The starting design is a 79-residue minibinder that lies against the strands and a helix of its target, a bacteriophage protein from Burkholderia.

Target sequence, possibly one domain of the protein: MEEKLWTVARFPSGDWTYGGKKTDPAYSECEIYQISAVTPKDAIKKAQAQRKKDIKRAKANQTESAENAESR

Starting binder: SNEEEDDENGINEGVPPAAIKEMHDVVRTKGIETKREMRRELRPILRKYLKKVADNEEAMRGLRRLMRRMVRRRFGPNQ

Backbone model:
């Protein structure tokens, strides 16, 4: 179980890739993740999961605030 | 060589990031209405990067897979 730190990038189109430098001009519009994983494929899957978690948490916070203001 | 969860999840292995950006930019800026038009617009980019990664079969396979996935995502199953 030897993990490496991967640079993972998500393009606005929904395409994911890894490698290179996080400052690569090709990544200028990308979401960047630094993920520890055994393989680059695992790193991307972890980044995808993290992104889903972040979106879900952000949406829950918005909904909770709106619900408290409106209907609670 | 077969598409599976990687194609479904949009994962690109071995593909130069610049190729992804160029293909994405063309699709975003061109008024592409058909599969034929999309292939026509992406093919020059594909050929350019296939030359750049010559002899790297993983990268070549990844580039072709990227083009197929983009077409399928926009217009359904690749034909």
């Amino acid at each position: 179980m030897e993990e490496k730190l991967w640079t993972v990038a998500r393009f606005p189109s929904g395409d994911w890739t890894y490698g290179g430098k996080k400052t690569d001009p090709a990544y200028s519009e990308c979401e960047i993740y630094q993920i520890s994983a055994v393989t680059p494929k695992d790193a991307i899957k972890k980044a995808q999961a993290q992104r889903k978690k972040d979106i879900k948490r952000a949406k829950a916070n918005q909904t909770e605030s709106a619900e408290n203001a409106e209907s609670r | 060589s077969n598409e599976e969860e990687d194609d479904e999840n949009g994962i690109n292995e071995g593909v130069p990031p610049a190729a992804i950006k160029e293909m994405h930019d063309v699709v975003r800026t061109k008024g592409i209405e058909t599969k034929r038009e999309m292939r026509r617009e992406l093919r020059p980019i594909l050929r350019k990067y296939l030359k750049k990664v010559a002899d790297n079969e993983e990268a070549m396979r990844g580039l072709r897979r990227l083009m197929r996935r983009m077409v399928r995502r926009r217009f359904g199953p690749n034909q």

The binder's first helix offers acidic side chains to target Lys41 and Lys45, and the following loop pairs its backbone with target Trp16. The second helix covers target Phe11 and Tyr27, while two arginines from the fourth reach target Asp15. All structures here are predicted, and every binding outcome is computed from them, not measured. Each mutant is made from the best design so far, the current lead.

## Position 20

Binder Ile20 rests on target Phe11 and Thr17. Which binds more strongly, the starting design or a mutant with tyrosine in place of Ile20?

The starting design does, by prediction. The mutant finds no reliable placement, perhaps because the larger, more polar ring fits this patch poorly.

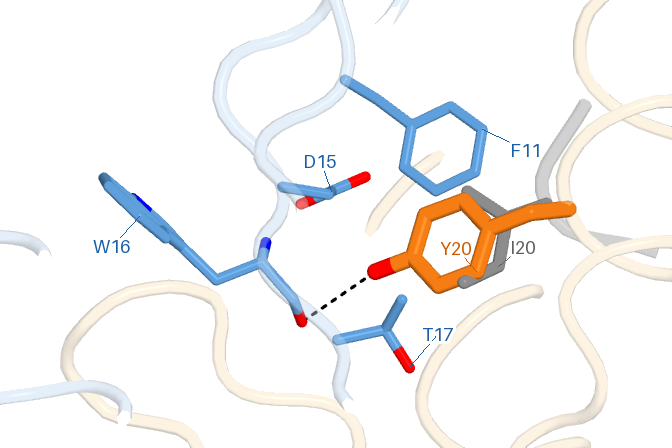
Tyrosine (orange) in place of Ile20 (gray), with target Phe11 and Thr17 (blue). The close-ups each come from a single predicted structure, whose polar contacts are dashed; the text counts only contacts that most of the models share.

## Positions 17 and 21

Binder Pro17 touches target Tyr27, and binder Lys21 touches target Ala26. What should we expect from tyrosine in place of Pro17 and alanine in place of Lys21?

Binding is expected to diminish greatly. The modelled complex is too uncertain to show which substitution does the damage.

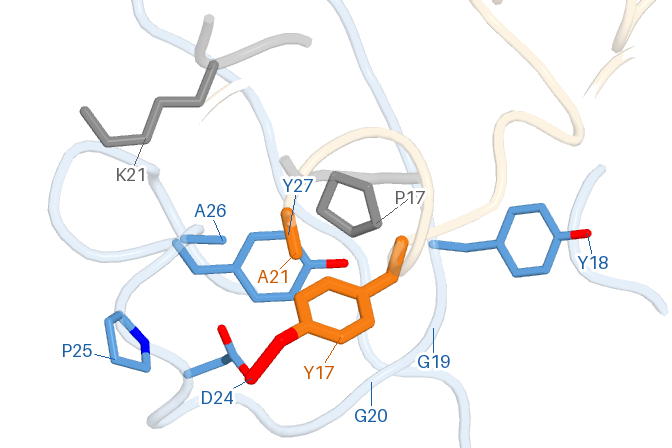
Tyrosine and alanine in place of Pro17 and Lys21, with target Ala26 and Tyr27.

## Position 10

In the binder's loop, Gly10 makes a backbone hydrogen bond with target Trp16. Does glutamate in place of Gly10 strengthen, weaken or preserve binding?

It weakens binding, by this estimate, and leaves the docking uncertain. A side chain here may disturb how the loop sits.

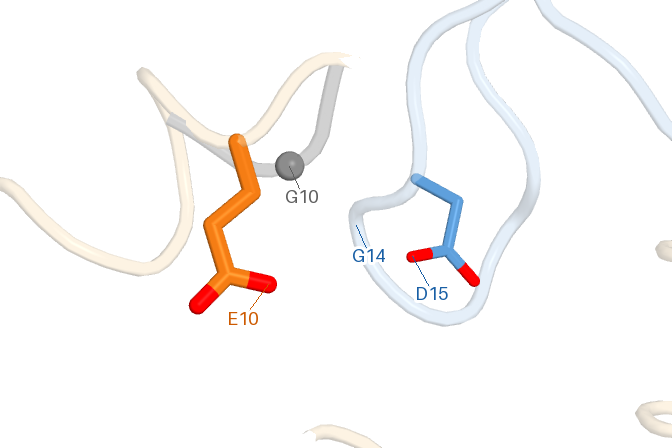
Glutamate in place of Gly10, with target Gly14 and Asp15.

## Positions 15 and 28

Binder Val15 grazes target Thr17, and binder Arg28 forms a salt bridge with target Glu29. Should isoleucine in place of Val15 and valine in place of Arg28 make binding worse?

Yes, it is predicted to be worse. No dependable arrangement emerges, so neither substitution can be singled out.

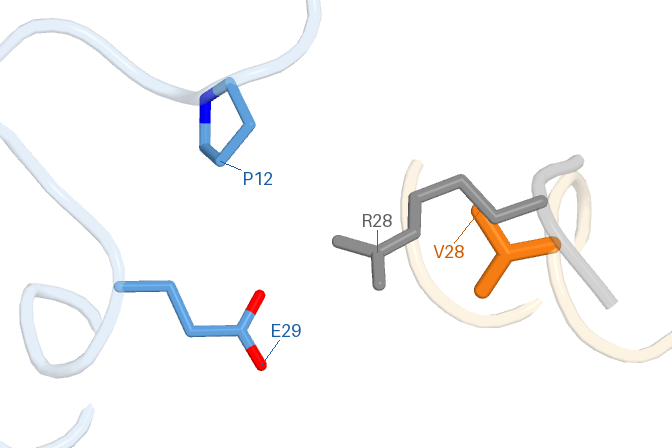
Valine in place of Arg28, with target Pro12 and Glu29.

## Positions 9 and 49

Asn9, in the binder's first helix, bonds through its backbone to target Gln48; Tyr49, in its third, has no consistent target contact. Do leucine in place of Asn9 and tryptophan in place of Tyr49 tighten or loosen the complex?

They tighten the modelled complex greatly, and both are carried forward. Leu9 keeps the backbone bond, and Trp49 still lacks a lasting contact. Binder Lys21 gains contact with target Phe11, while binder Asn12 loses its bond to target Thr17. These small shifts do not explain the gain, and the credit belongs to the pair.

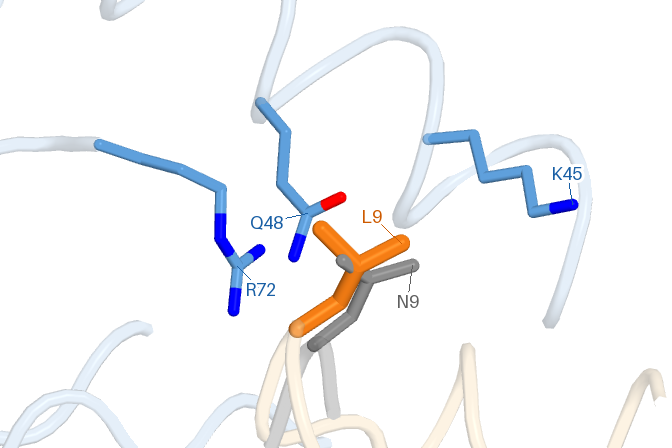
Leucine in place of Asn9, with target Lys45, Gln48 and Arg72.

## Position 10

Binder Gly10 still pairs with the backbone of target Trp16. Is binding gained or reduced with alanine in place of Gly10?

Predicted binding is sharply reduced, with no trustworthy placement. Even a methyl group seems too much, suggesting a need for glycine's small size or backbone freedom.

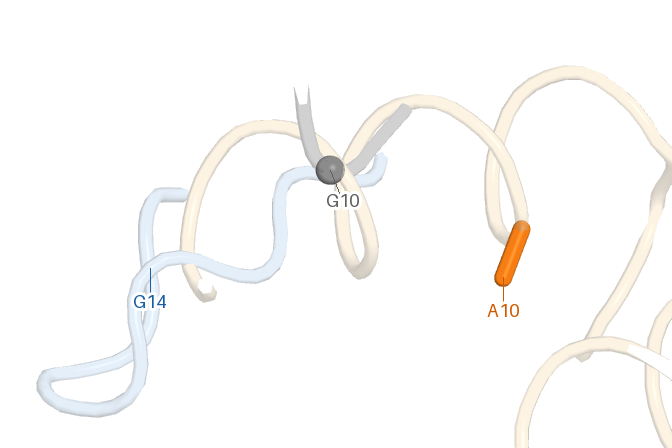
Alanine in place of Gly10, overlaid on the earlier design's pose, with target Gly14.

## Position 9

Binder Leu9 bonds through its backbone to target Gln48. Which ranks higher, the current lead or a mutant with glycine in place of Leu9?

The lead is predicted to bind far more strongly. Gly9 only brushes target Trp16, and losses include the bond to Gln48 and the salt bridge from binder Asp6 to target Lys41. Flexible glycine probably frays the end of the helix.

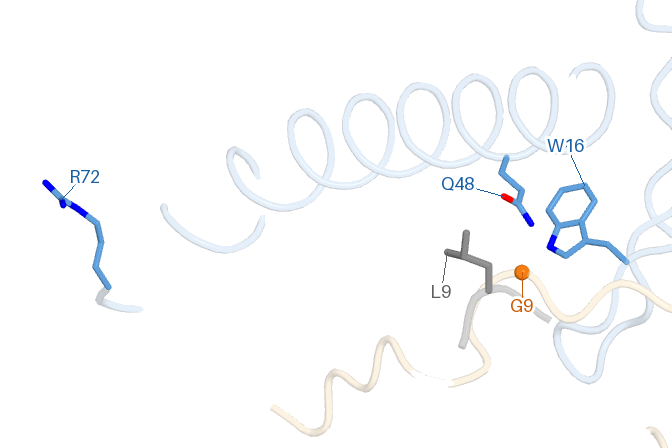
Glycine in place of Leu9, with target Trp16, Gln48 and Arg72.

## Position 13

In the current lead, the loop's Glu13 lies against target Lys41. What is the expected effect of leucine in place of Glu13?

It is expected to enhance binding, and it joins the lead. Leu13 contacts both Tyr18 and Lys41 of the target, and binder Asn12 regains its bond to target Thr17. An aromatic ring and lysine's hydrocarbon stem plausibly suit a nonpolar partner.

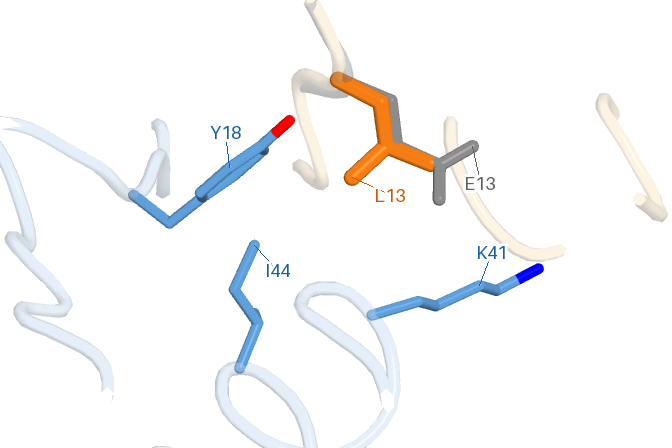
Leucine in place of Glu13, with target Tyr18, Lys41 and Ile44.

## Positions 10 and 28

Binder Gly10 pairs with target Trp16, and binder Arg28 with target Glu29. Do tyrosine in place of Gly10 and leucine in place of Arg28 strengthen, weaken or preserve binding?

They weaken it greatly, by this estimate. Tyr10 keeps the backbone bond and touches target Gly14 and Asp15, while Leu28 hardly reaches Glu29. The first helix loses its links to target Lys41, Lys45 and Gln48, possibly because the nearby ring displaces it.

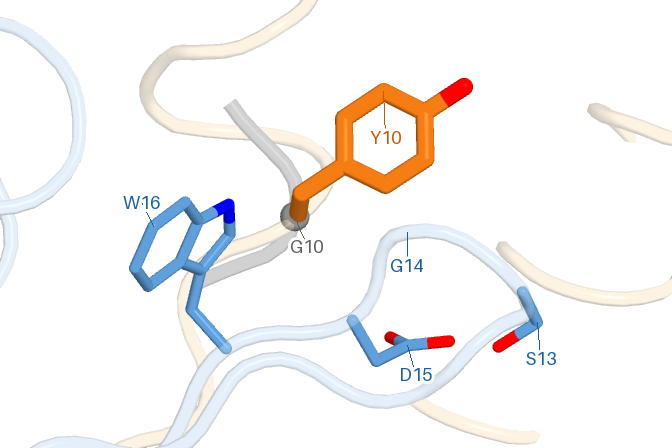
Tyrosine in place of Gly10, with target Gly14, Asp15 and Trp16.

## Position 66

Leu66, in the binder's fourth helix, lightly touches target Asp15. Should a mutant with glutamate in place of Leu66 bind worse than the current lead?

Yes, far worse in the prediction. Glu66 puts a negative charge beside Asp15, which also loses its hydrogen bond with binder Asn12. Repulsion is the likely cause.

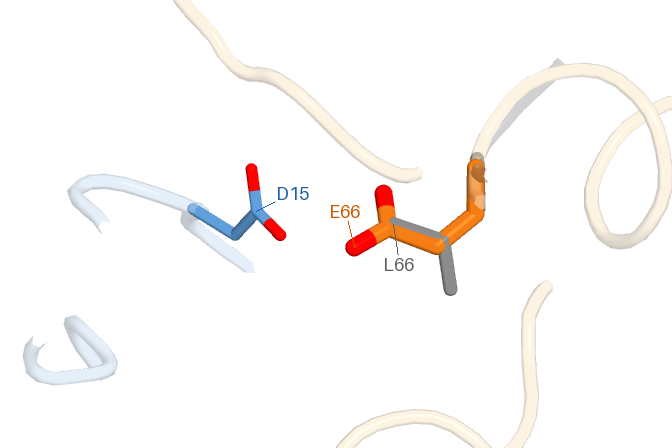
Glutamate in place of Leu66, with target Asp15.

## Positions 2 and 69

Binder Asn2 skims target Lys41, and binder Arg69 forms a salt bridge with target Asp15. Do arginine in place of Asn2 and lysine in place of Arg69 tighten or loosen the complex?

They loosen the modelled complex considerably. Neither new residue holds a target contact. Lysine keeps the charge but may lack arginine's reach and bonding geometry, although the substitution at position 2 could also contribute.

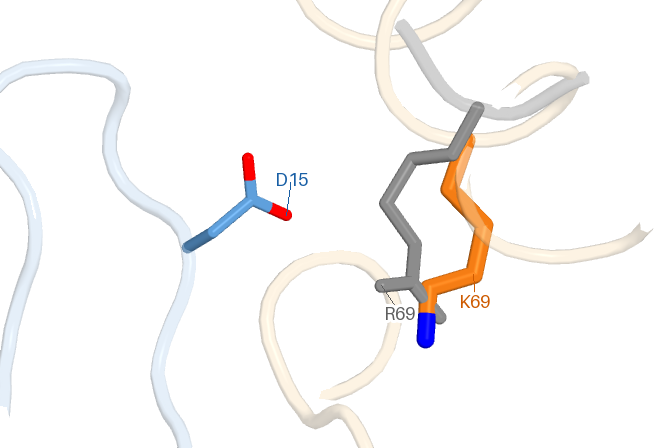
Lysine in place of Arg69, with target Asp15.

## Position 28

Binder Arg28 reaches from the second helix to target Glu29. Is binding gained or reduced with leucine in place of Arg28 alone?

Neither; predicted binding is about the same, and the lead keeps arginine. Leu28 merely grazes target Pro12, so the salt bridge seems dispensable. This points to Tyr10 as the main problem in the earlier pairing with Leu28.

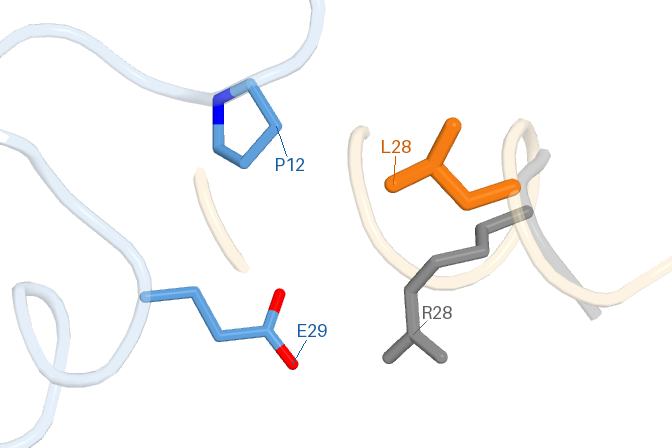
Leucine in place of Arg28, with target Pro12 and Glu29.

## Position 11

The binder's loop nestles Ile11 against Lys41, Ile44 and Lys45 of the target helix. Which binds more strongly, the current lead or a mutant with leucine in place of Ile11?

The lead does, by a wide computed margin. Leu11 retains only the Lys41 contact. Since the side chains are isomers, the fit probably depends on where they branch.

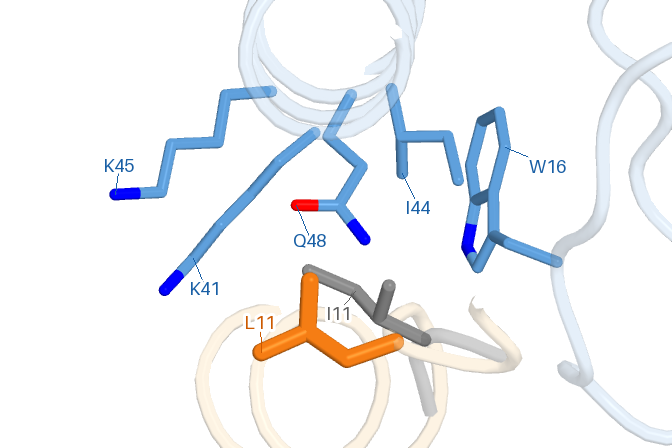
Leucine in place of Ile11, with target Lys41, Ile44 and Lys45.

## Positions 12 and 24

Binder Asn12 hydrogen-bonds with target Asp15, Trp16 and Thr17, while binder His24 leans on target Pro12 and Ser13. What should isoleucine in place of Asn12 and lysine in place of His24 do?

They are expected to diminish binding severely, and the binder has no clear seat. Isoleucine cannot make asparagine's side-chain hydrogen bonds, a plausible cause that cannot be separated from the lysine's effect.

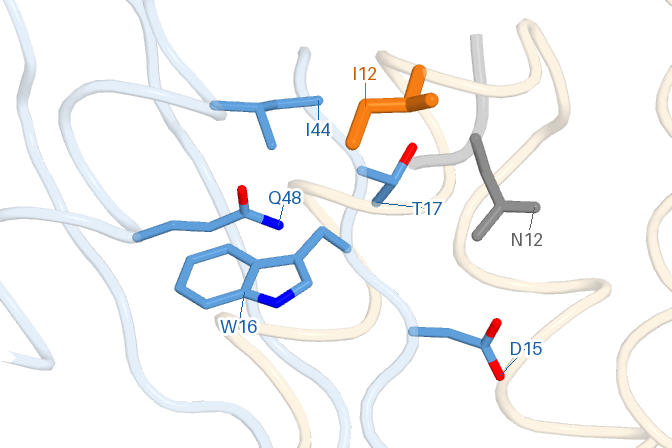
Isoleucine in place of Asn12, overlaid on the earlier design's pose, with target Asp15, Trp16 and Thr17.

## Position 13

Binder Leu13 rests against target Tyr18 and Lys41. Does glycine in place of Leu13 strengthen, weaken or preserve binding?

It weakens binding greatly, by this estimate. Gly13 scarcely meets Tyr18, and new hydrogen bonds elsewhere apparently cannot offset the lost packing and added flexibility.

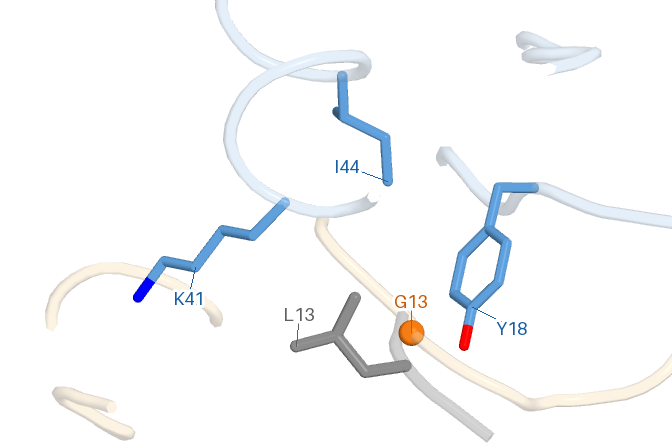
Glycine in place of Leu13, with target Tyr18, Lys41 and Ile44.

## Position 13 again

At that same contact with target Tyr18 and Lys41, should tryptophan in place of Leu13 make binding worse?

Yes, the prediction is far worse. Trp13 keeps both partners and adds target Pro40, but binder Asn12 loses its bond to target Thr17. The bulky ring may shift the loop, so more contact need not mean a better fit.

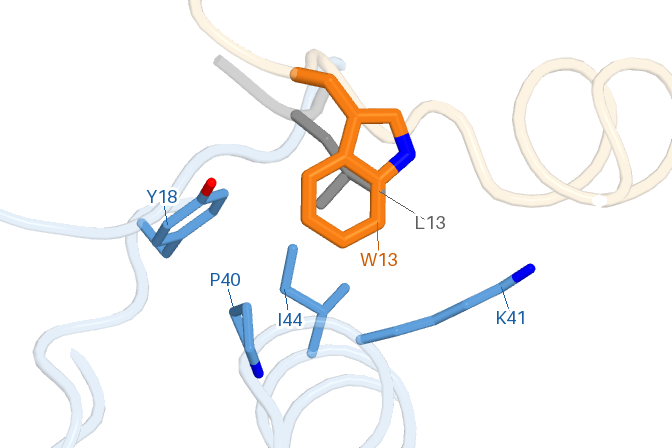
Tryptophan in place of Leu13, with target Tyr18, Pro40 and Lys41.

## Position 24

His24, in the binder's second helix, touches target Pro12 and Ser13. Does aspartate in place of His24 tighten or loosen the complex?

It tightens the modelled complex and is carried forward. Asp24 meets target Phe11 and hydrogen-bonds to both the backbone and side chain of Ser13, while binder Arg28 gains contact with Pro12. The short carboxylate seems well placed to accept bonds from this target loop.

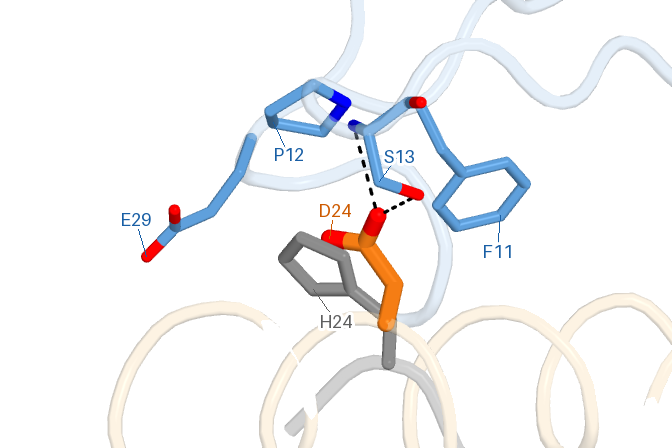
Aspartate in place of His24, with target Phe11, Pro12 and Ser13.

## Position 10

Binder Gly10 remains bonded to the backbone of target Trp16. Is binding gained or reduced with valine in place of Gly10?

Computed binding is greatly reduced. Val10 makes no lasting contact, and the first helix loses its links to target Lys41, Lys45 and Gln48. Again, a side chain here appears to upset how the binder sits.

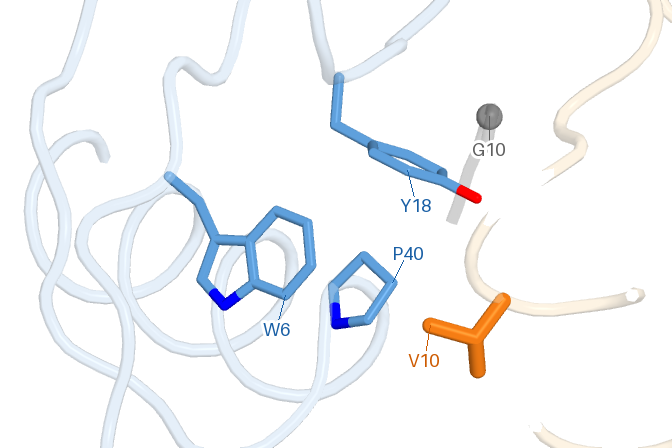
Valine in place of Gly10, with the old binder overlaid on the new pose and target Trp6, Tyr18 and Pro40 drawn.

## What the predictions favor

The best design has leucine in place of Asn9 and Glu13, aspartate in place of His24 and tryptophan in place of Tyr49. It is predicted to bind far better than the start, with a confidently modelled interface.

Final binder: SNEEEDDELGINLGVPPAAIKEMDDVVRTKGIETKREMRRELRPILRKWLKKVADNEEAMRGLRRLMRRMVRRRFGPNQ

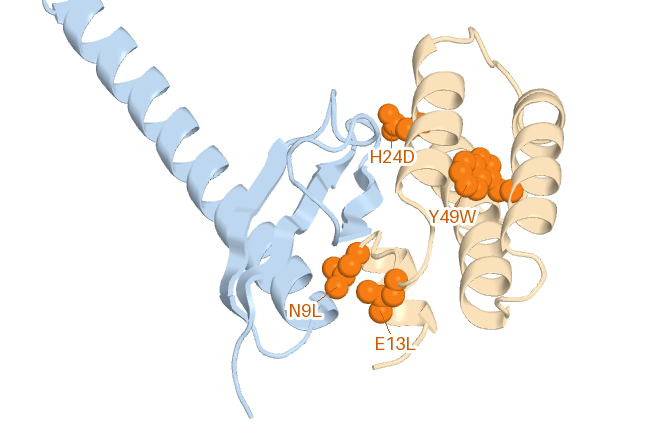
The final complex, with the target pale blue, the binder pale orange and the substituted side chains as orange spheres.

The predictions favor a binder loop fitted closely to the target's Trp16 strand and neighboring helix. That means glycine at binder position 10, isoleucine at 11, probably a hydrogen-bonding asparagine at 12, and a medium-sized nonpolar side chain at 13. Just before the loop, they prefer helix-forming Leu9 to glycine, with Glu5 and Asp6 facing the target's lysines.

In the binder's second helix, they favor Ile20 against target Phe11 and a short hydrogen-bond acceptor at 24 facing target Ser13, while position 28 tolerates leucine. In the fourth, the favored design surrounds target Asp15 with Leu66, Arg69 and Arg73, though the last is never varied.

They disfavor every replacement tried for binder Gly10, leucine at 11, glycine or tryptophan at 13, tyrosine at 20, and a negative charge at 66 beside target Asp15.